Sequence changes in a minibinder against a TfoX N-terminal domain-containing protein

The surface that the binder covers on its target, a bacterial TfoX N-terminal domain-containing protein, is made of β-strands, neighbouring helices and the loops that join them. It carries a mixture of hydrophobic, polar and charged side chains. The binder is a 65-residue miniprotein that also contains both helices and strands. All structures and shifts in binding described here come from computation, not experiment.

Target sequence: MKRRKGCTEQKMFGGVCFMINGNMCVGPWKGSLIVRLAKEDHEKTQSLPHAKPMDITGRVMKGWARIEPAGISDDDDLKTWIDRAAKHARSLPAK

Starting binder sequence: GPSLEERVLAILLEPAVDEPEVSRQVSSPEEARRLAEEAARRIRELGYNYRVFFDTDGRVRLRRN

Folding the sequences together gives this model.
């Protein structure tokens, strides 16, 4: 059975949440991009330029990252982050 | 001008061999129609050539022409 899995349920991003196969993928947030990646990649992701911990909920969400505006100002850089998140979302069971 | 939301949407709708479907959850047929019309207008403004679809559980889908 499909269930709604949008941002409105969690209200984490205060707006639009983009999903792939029913799994959260990316969400714009105050000029930054929130991305969901694999938990095992958390430390690797934090070593990339402009990637910060996703902690706007009051704790660090392992696997998630907040990409600062400088890291997504170029469309090619933005596409790279989205492709990473989309690859992860596609690897998850469809809902 | 293109907001970050619009830039993200355009990239997610850009076709690739294994491009995933982009969808939004909607609660009614009327809401789905309004969102589809809005999405079609945004896609035209961004210069992308996509068609807007509805699926059977009320999701709005976009597919490259």
């Amino acid at each position: 059975m499909k269930r709604r899995k949008g941002c409105t349920e969690q209200k984490m991003f205060g707006g639009v949440c983009f999903m792939i196969n029913g799994n959260m993928c990316v969400g714009p947030w105050k000029g930054s991009l929130i991305v969901r990646l694999a938990k095992e990649d958390h430390e690797k992701t934090q070593s990339l330029p402009h990637a910060k911990p996703m902690d706007i909920t009051g704790r660090v969400m392992k696997g998630w990252a907040r990409i600062e505006p400088a890291g997504i100002s170029d469309d090619d850089d933005l596409k790279t982050w989205i492709d990473r998140a989309a690859k992860h979302a596609r690897s998850l069971p469809a809902k | 001008g293109p907001s970050l939301e619009e830039r993200v949407l355009a990239i997610l709708l850009e076709p690739a061999v294994d491009e995933p479907e982009v969808s939004r959850q909607v609660s009614s047929p009327e809401e789905a129609r309004r969102l589809a019309e809005e999405a079609a207008r945004r896609i035209r403004e961004l210069g992308y050539n996509y068609r807007v679809f509805f699926d059977t559980d009320g999701r709005v889908r976009l597919r490259r022409n």

Each variant carries several changes to the binder and is compared with the reference, the best design up to that point. The first reference is the starting design, which cannot be placed on the target with confidence.

Variant 1 combines L4Y and L9V in the first helix with D57W in a loop, and is expected to reduce affinity. It adds two large aromatic groups and a β-branched valine, which generally suits a helix less well than leucine. Its position on the target is also uncertain, so no contact explains the decline.

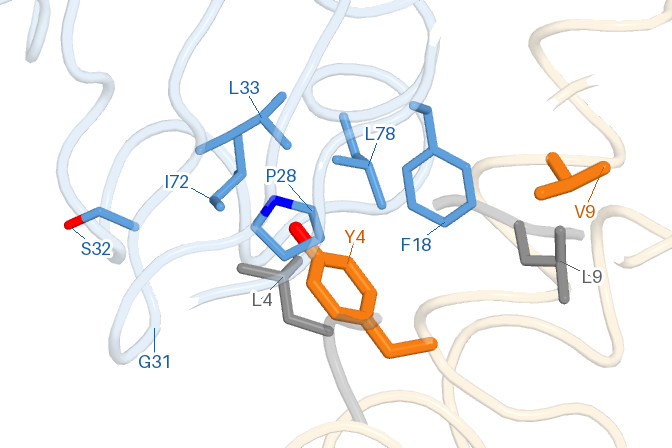
L4Y and L9V near target F18, P28, I72 and L78, with old side chains in gray, new ones in orange and target residues in blue. The close-ups each come from a single predicted structure, whose polar contacts are dashed; the text counts only contacts that most of the models share.

In variant 2, I11A in the first helix and P20E in a loop are expected to lower affinity. Alanine offers less hydrophobic surface than isoleucine, and glutamate replaces a rigid residue with a flexible, charged one. Without a reliable model of the complex, neither effect can be tied to the result.

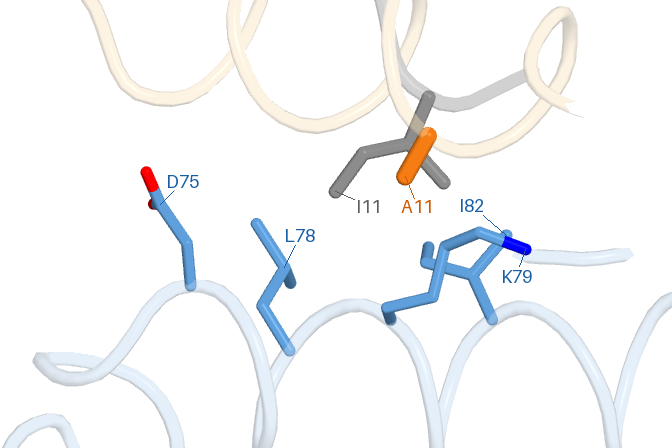
I11A with target D75, L78, K79 and I82.

Variant 3 pairs P20E with R24I in the first strand, and predicted affinity falls. Both changes make the binder more negative, and isoleucine usually sits well in a strand, but no definite binding arrangement emerges.

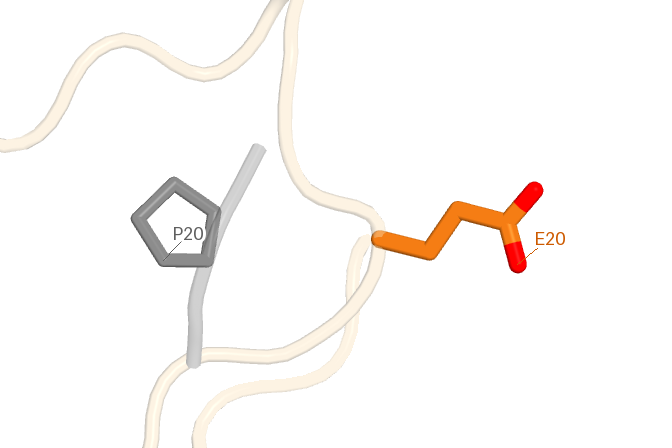
P20E, with no target residue near enough to be drawn.

L12T in the first helix accompanies R24I in variant 4, which is expected to bind more weakly than the reference. Threonine is shorter and more polar than leucine. Where this binder would dock is unresolved, as is the cause of the loss.

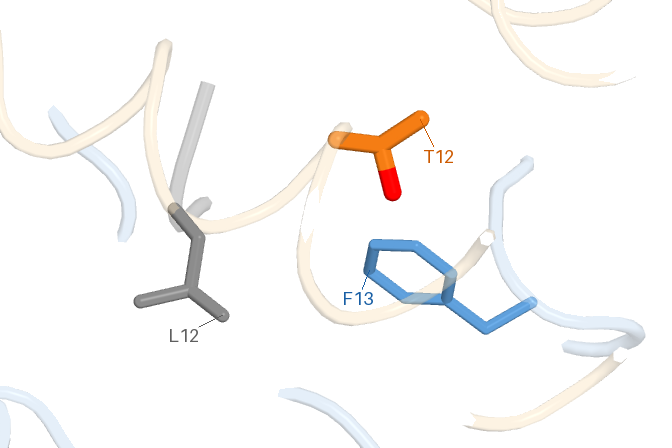
L12T beside target F13.

Variant 5 introduces E5W and V8W in the first helix and S23F in the first strand, with an expected reduction in affinity. Three aromatic side chains add much nonpolar surface, yet that is not enough to settle the binder on a site.

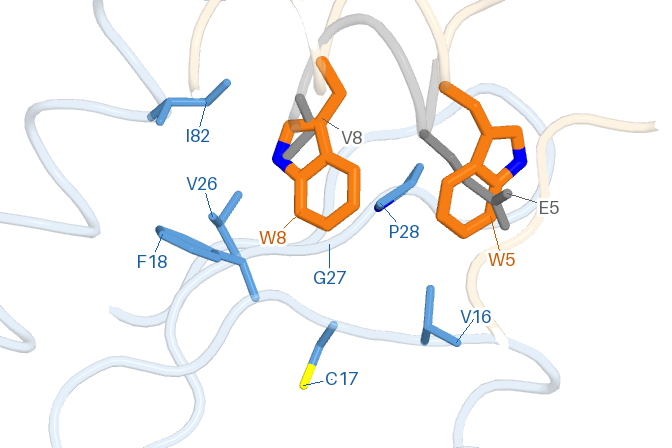
V8W and E5W near target V16, F18, P28 and I82.

With L9M and I11W in the first helix and E21M in the first strand, variant 6 is predicted to lose affinity. It gains two flexible methionines and a bulky indole while shedding a charge. The modelled complex is too uncertain to show which of these matters.

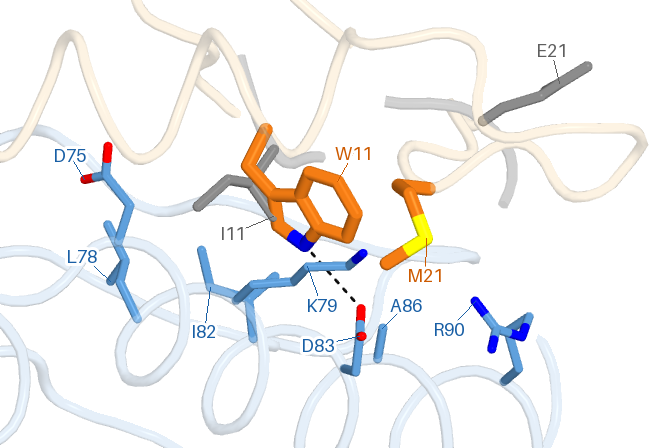
I11W and E21M with target L78, K79, I82 and R90.

Variant 7 carries V8Q in the first helix, D18N in a loop and Q25I in the first strand, which together are expected to reduce affinity. The helix becomes more polar, the loop less acidic and the strand more hydrophobic, with no dependable contacts to interpret.

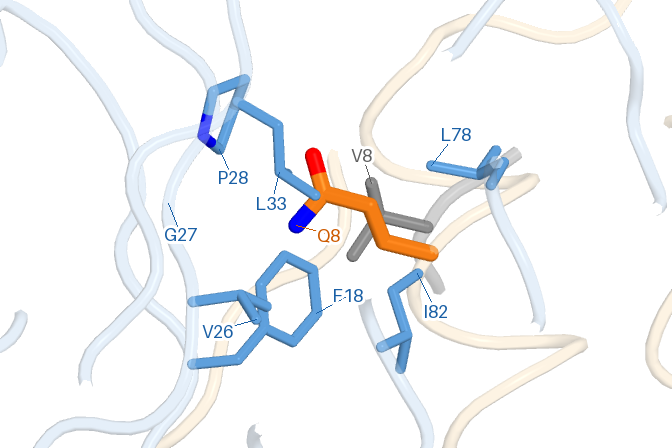
V8Q among target F18, P28, L33, L78 and I82.

For variant 8, with R7I and I11V in the first helix and R59Y in the third strand, the prediction is weaker binding. Two arginines give way to uncharged residues and position 11 loses a carbon. The binder's placement stays doubtful, and the starting design remains the reference.

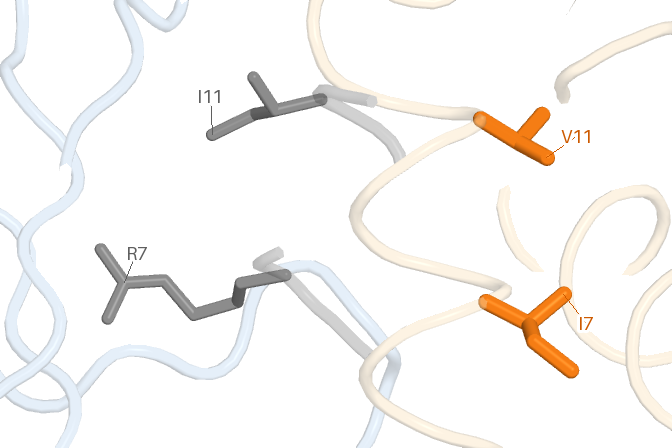
R7I and I11V, with no target residue within drawing range.

Variant 9 joins L12T in the first helix to S27L in a loop and is expected to enhance affinity greatly. The binder now takes up a defined position, in which its T12 rests against target F18, presumably using the threonine methyl group to meet the ring. Binder L27 makes no consistent contact. Because L12T also appears in the unfavorable variant 4 and S27L is not tested alone, neither change can take sole credit, and the single contact at T12 hardly explains so large a gain. Both changes are carried forward in the new reference.

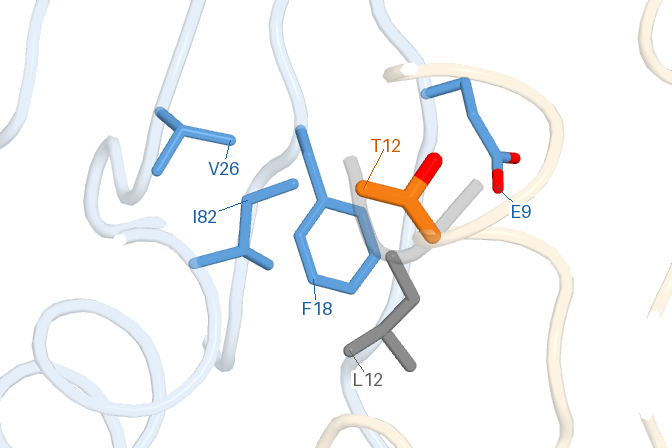
L12T with target E9, F18, V26 and I82.

In variant 10, V17A in a loop together with E31F and R34M in the second helix is expected to reduce affinity sharply. In the reference, binder V17 lies against target F18, while binder E31 and R34 only graze target M1. The variant no longer docks convincingly. Reduced cover of the phenylalanine ring is a plausible cause, although exchanging two charged helix residues for hydrophobic ones may contribute.

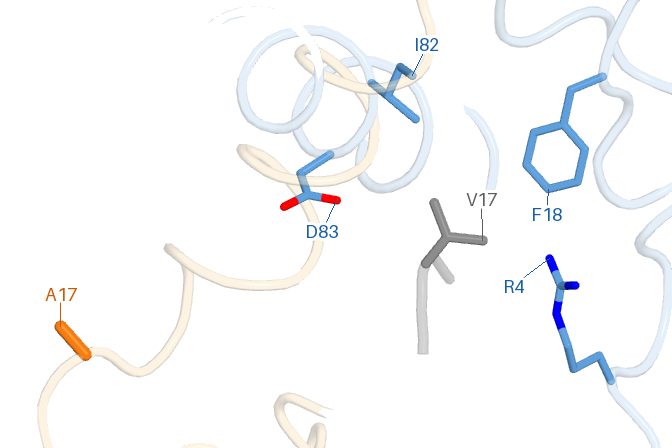
V17A near target R4, F18, I82 and D83.

Variant 11 makes two changes in the first helix, V8S and I11V, and a large drop in affinity is predicted. Binder V8 and I11 both press against target L78 and I82 in the reference, and I11 also meets target K79. Serine brings a small polar group to this nonpolar patch, and valine has less reach than isoleucine. The binder loses its defined position, which suggests that the patch needs to be well filled.

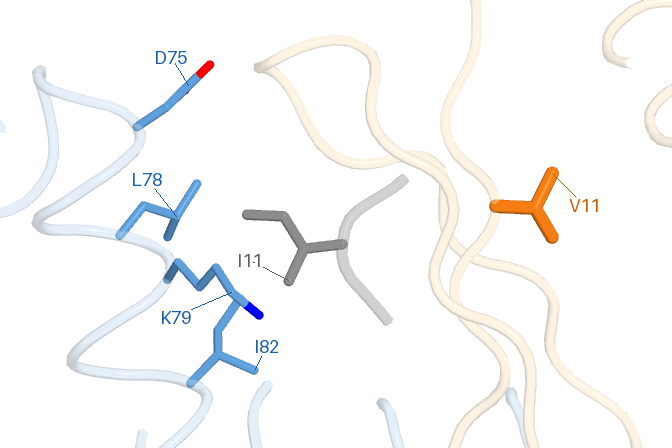
I11V beside target D75, L78, K79 and I82.

L4Y and I11L in the first helix and E31D in the second make up variant 12, which is expected to bind far more weakly. In the reference, binder L4 nestles among target P28, G31, S32, I72 and L78, binder I11 lies on the target helix, and binder E31 is peripheral. No reliable complex is obtained after the changes. Tyrosine may be too large for the space around position 4, and leucine, though the same size as isoleucine, branches differently and may fit less well at position 11.

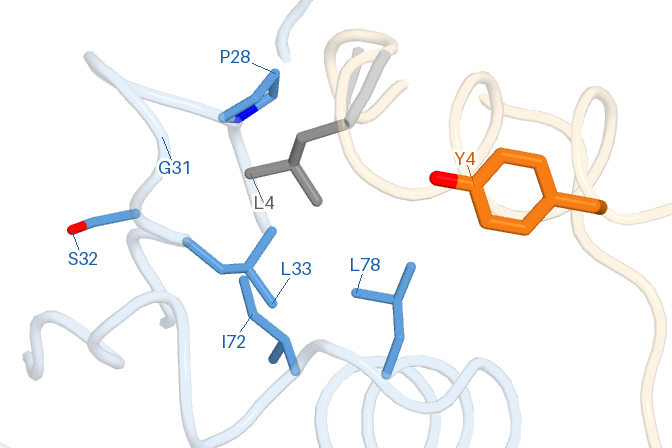
L4Y among target P28, G31, S32, I72 and L78.

Variant 13 combines L13I and P15L in the first helix with L46F in the second, and is expected to reduce affinity. The binder sits differently on the target. Its L15 reaches target I82, whereas the proline had no lasting partner, but positions 13 and 46 both lose touch with target E9, which L13 had brushed and L46 had rested against. One new hydrophobic contact apparently does not make up for the rearrangement, and variant 9 remains the reference.

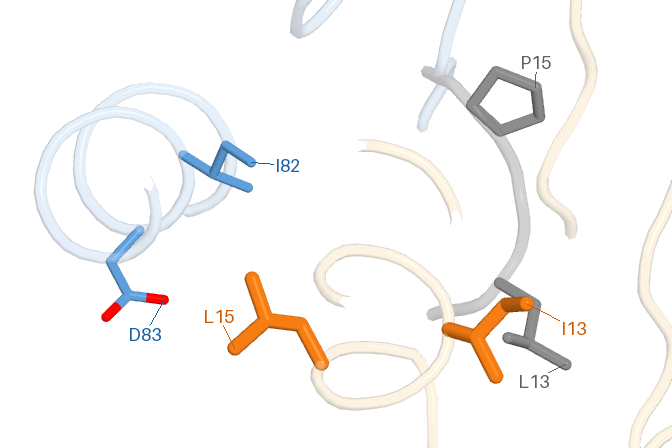
P15L and L13I with target I82 and D83.

Variant 14 carries P15V in the first helix, R24I in the first strand and Y48L in a loop, and a large enhancement of affinity is expected. Neither P15 nor R24 of the binder engaged the target consistently. Now V15 lies against target K79 and D83 and its backbone hydrogen-bonds to target R90, while I24 meets target F18, a ring well suited to an aliphatic partner. Binder L48 gives up the tyrosine's contacts with target K11 and V16, including a hydrogen bond to the V16 backbone.

The binder also shifts. Its V8 and L9 come onto target F18 and its A16 onto target I20, while its L4 leaves target S32 and L78 and its E5 loses a hydrogen bond to the backbone of target V16. Fuller burial of F18 probably helps to outweigh these losses. No single change is isolated, however, and R24I was also part of the unfavorable variants 3 and 4. All three changes pass into the new reference.

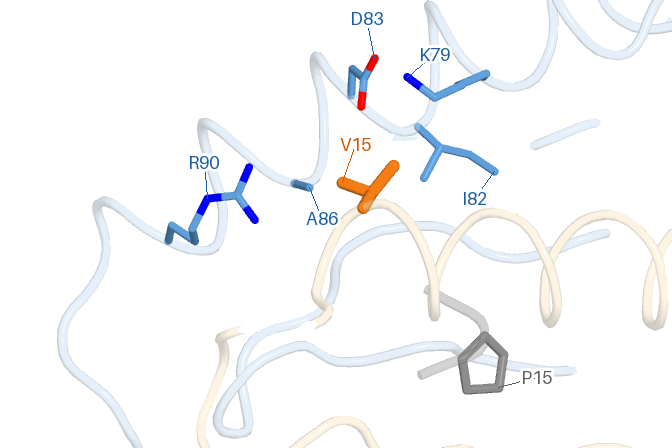
P15V near target K79, I82, D83, A86 and R90.

In variant 15, the loop changes P20E and D57G, with V22I in the first strand, are expected to leave affinity essentially unchanged. Binder E20 forms a backbone hydrogen bond to target N21, which the proline only skimmed. Position 22 stays at the fringe of target M19, and position 57 has no regular partner before or after. The extra bond brings no evident net benefit, and the changes are not kept.

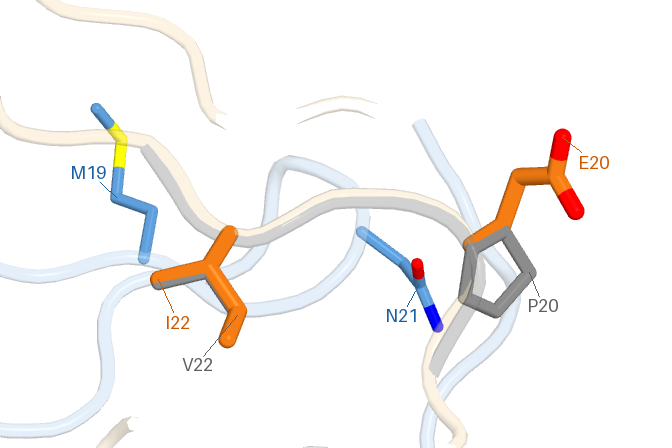
P20E and V22I beside target M19 and N21.

Variant 16 places R7V in the first helix and S23V and Q25M in the first strand, and predicted affinity falls steeply. In the reference, binder R7 forms a salt bridge with target D75, hydrogen-bonds to the backbone of target I72 and S73, and lies along target L78. Binder S23 and Q25 pair backbone to backbone with target M19 and C17, respectively, and Q25 also touches target Q10. The variant cannot be positioned reliably. Strand pairing can in principle survive new side chains, whereas valine cannot replace arginine's polar bonds, so R7V is a likely but unproven cause.

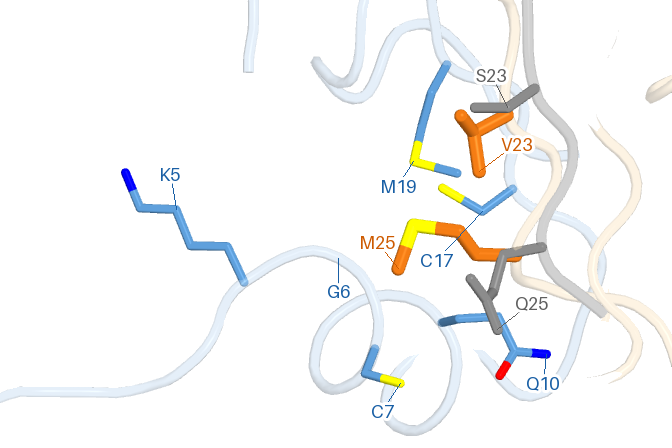
Q25M and S23V with target Q10, C17 and M19.

R7N, V8Y and I11V, all in the first helix, are expected to reduce affinity greatly in variant 17. The short, neutral N7 loses the arginine's salt bridge and hydrogen bonds and scarcely reaches target L78. Binder Y8 keeps target F18, P28 and L78 but trades I82 for L33, and binder V11 keeps target K79 and I82 but loses L78. The unchanged binder L4 also comes away from target P28, G31 and I72. The start of the helix thus appears to loosen, perhaps because tyrosine crowds the interface just as the arginine tether is removed.

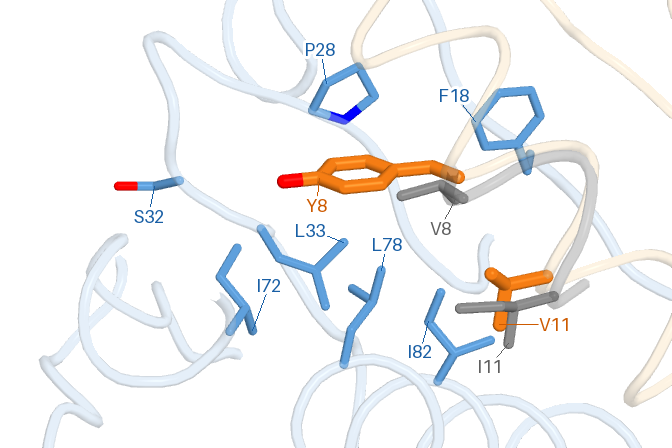
V8Y and I11V among target F18, P28, L33, L78 and I82.

Variant 18 has E19A and P20E in a loop and I24F in the first strand, and much weaker binding is predicted. In the reference, binder E19 forms a salt bridge with target R90, hydrogen-bonds to target N21 and rests against target I20. Alanine retains none of this. The binder adopts another arrangement, in which its E20 has no stable contact and its F24 only grazes target T57, whereas I24 had met F18. Since P20E was tolerated in variant 15, the other two changes are the likelier causes.

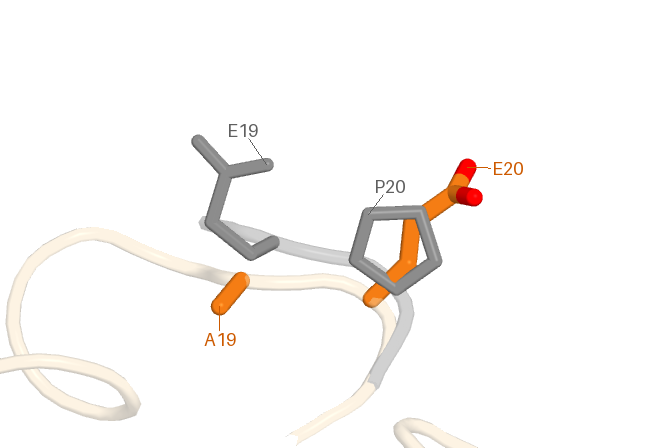
E19A and P20E, with no target residue close enough to appear.

Variant 19 brings together L9N in the first helix, E19K in a loop and E21Q in the first strand, and is expected to reduce affinity severely. Asparagine puts a polar amide where binder L9 covered target F18, and lysine puts a positive charge where binder E19 paired with target R90. Binder E21 bonded to target N21 through its backbone, which glutamine could also do. The first two changes therefore seem more disruptive, though the variant gives no trustworthy complex in which to check this.

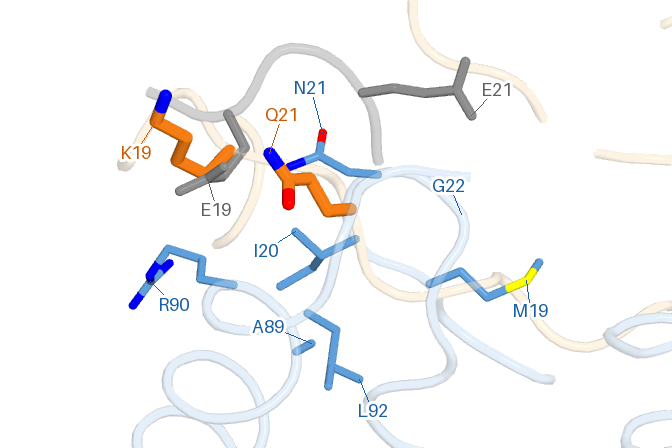
E19K and E21Q near target M19, I20, N21 and R90.

The best design overall is variant 14, which differs from the start by L12T, P15V, R24I, S27L and Y48L. Its interface is modelled with confidence, and it is expected to bind far more tightly than the starting design.

Final binder sequence: GPSLEERVLAITLEVAVDEPEVSIQVLSPEEARRLAEEAARRIRELGLNYRVFFDTDGRVRLRRN

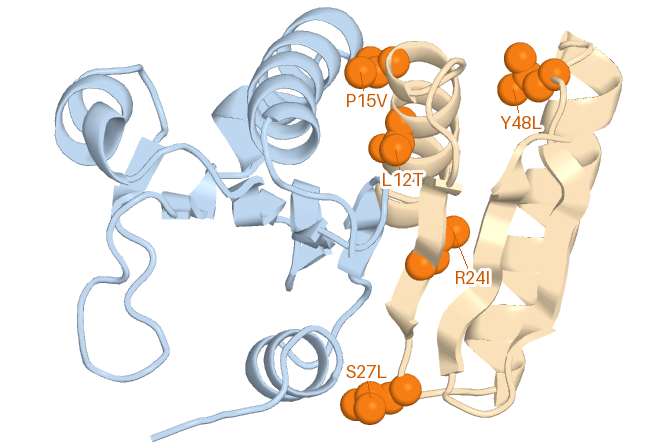
The whole final complex, with the target in pale blue, the binder in pale orange and side chains that differ from the start as orange spheres.

The predictions favor a binder that covers this target's hydrophobic patch with a helix and pairs a strand with the target's own. Target F18 is central, surrounded by binder V8, L9, T12 and I24. Along the helix, binder L4 meets target P28, G31 and I72, binder V8 and I11 cover target L78 and I82, and binder V15 lies against target K79 and D83. Medium-sized, mostly aliphatic side chains suit these positions. Two charged residues flank the patch: an arginine at binder position 7 for target D75 and the nearby backbone, and a glutamate at binder position 19 for target R90 and N21. Binder positions 21, 23 and 25 make backbone hydrogen bonds to target N21, M19 and C17, so they presumably need residues that preserve this pairing.

The predictions disfavor removing either flanking charge or reversing the one at position 19, placing aromatic rings at binder positions 4, 8 or 24, putting polar residues at 8 or 9, and altering the size or branching of I11. Each of these cautions is inferred from changes made in combination. Taken together, they favor close fit and matched charges over simply adding hydrophobic bulk.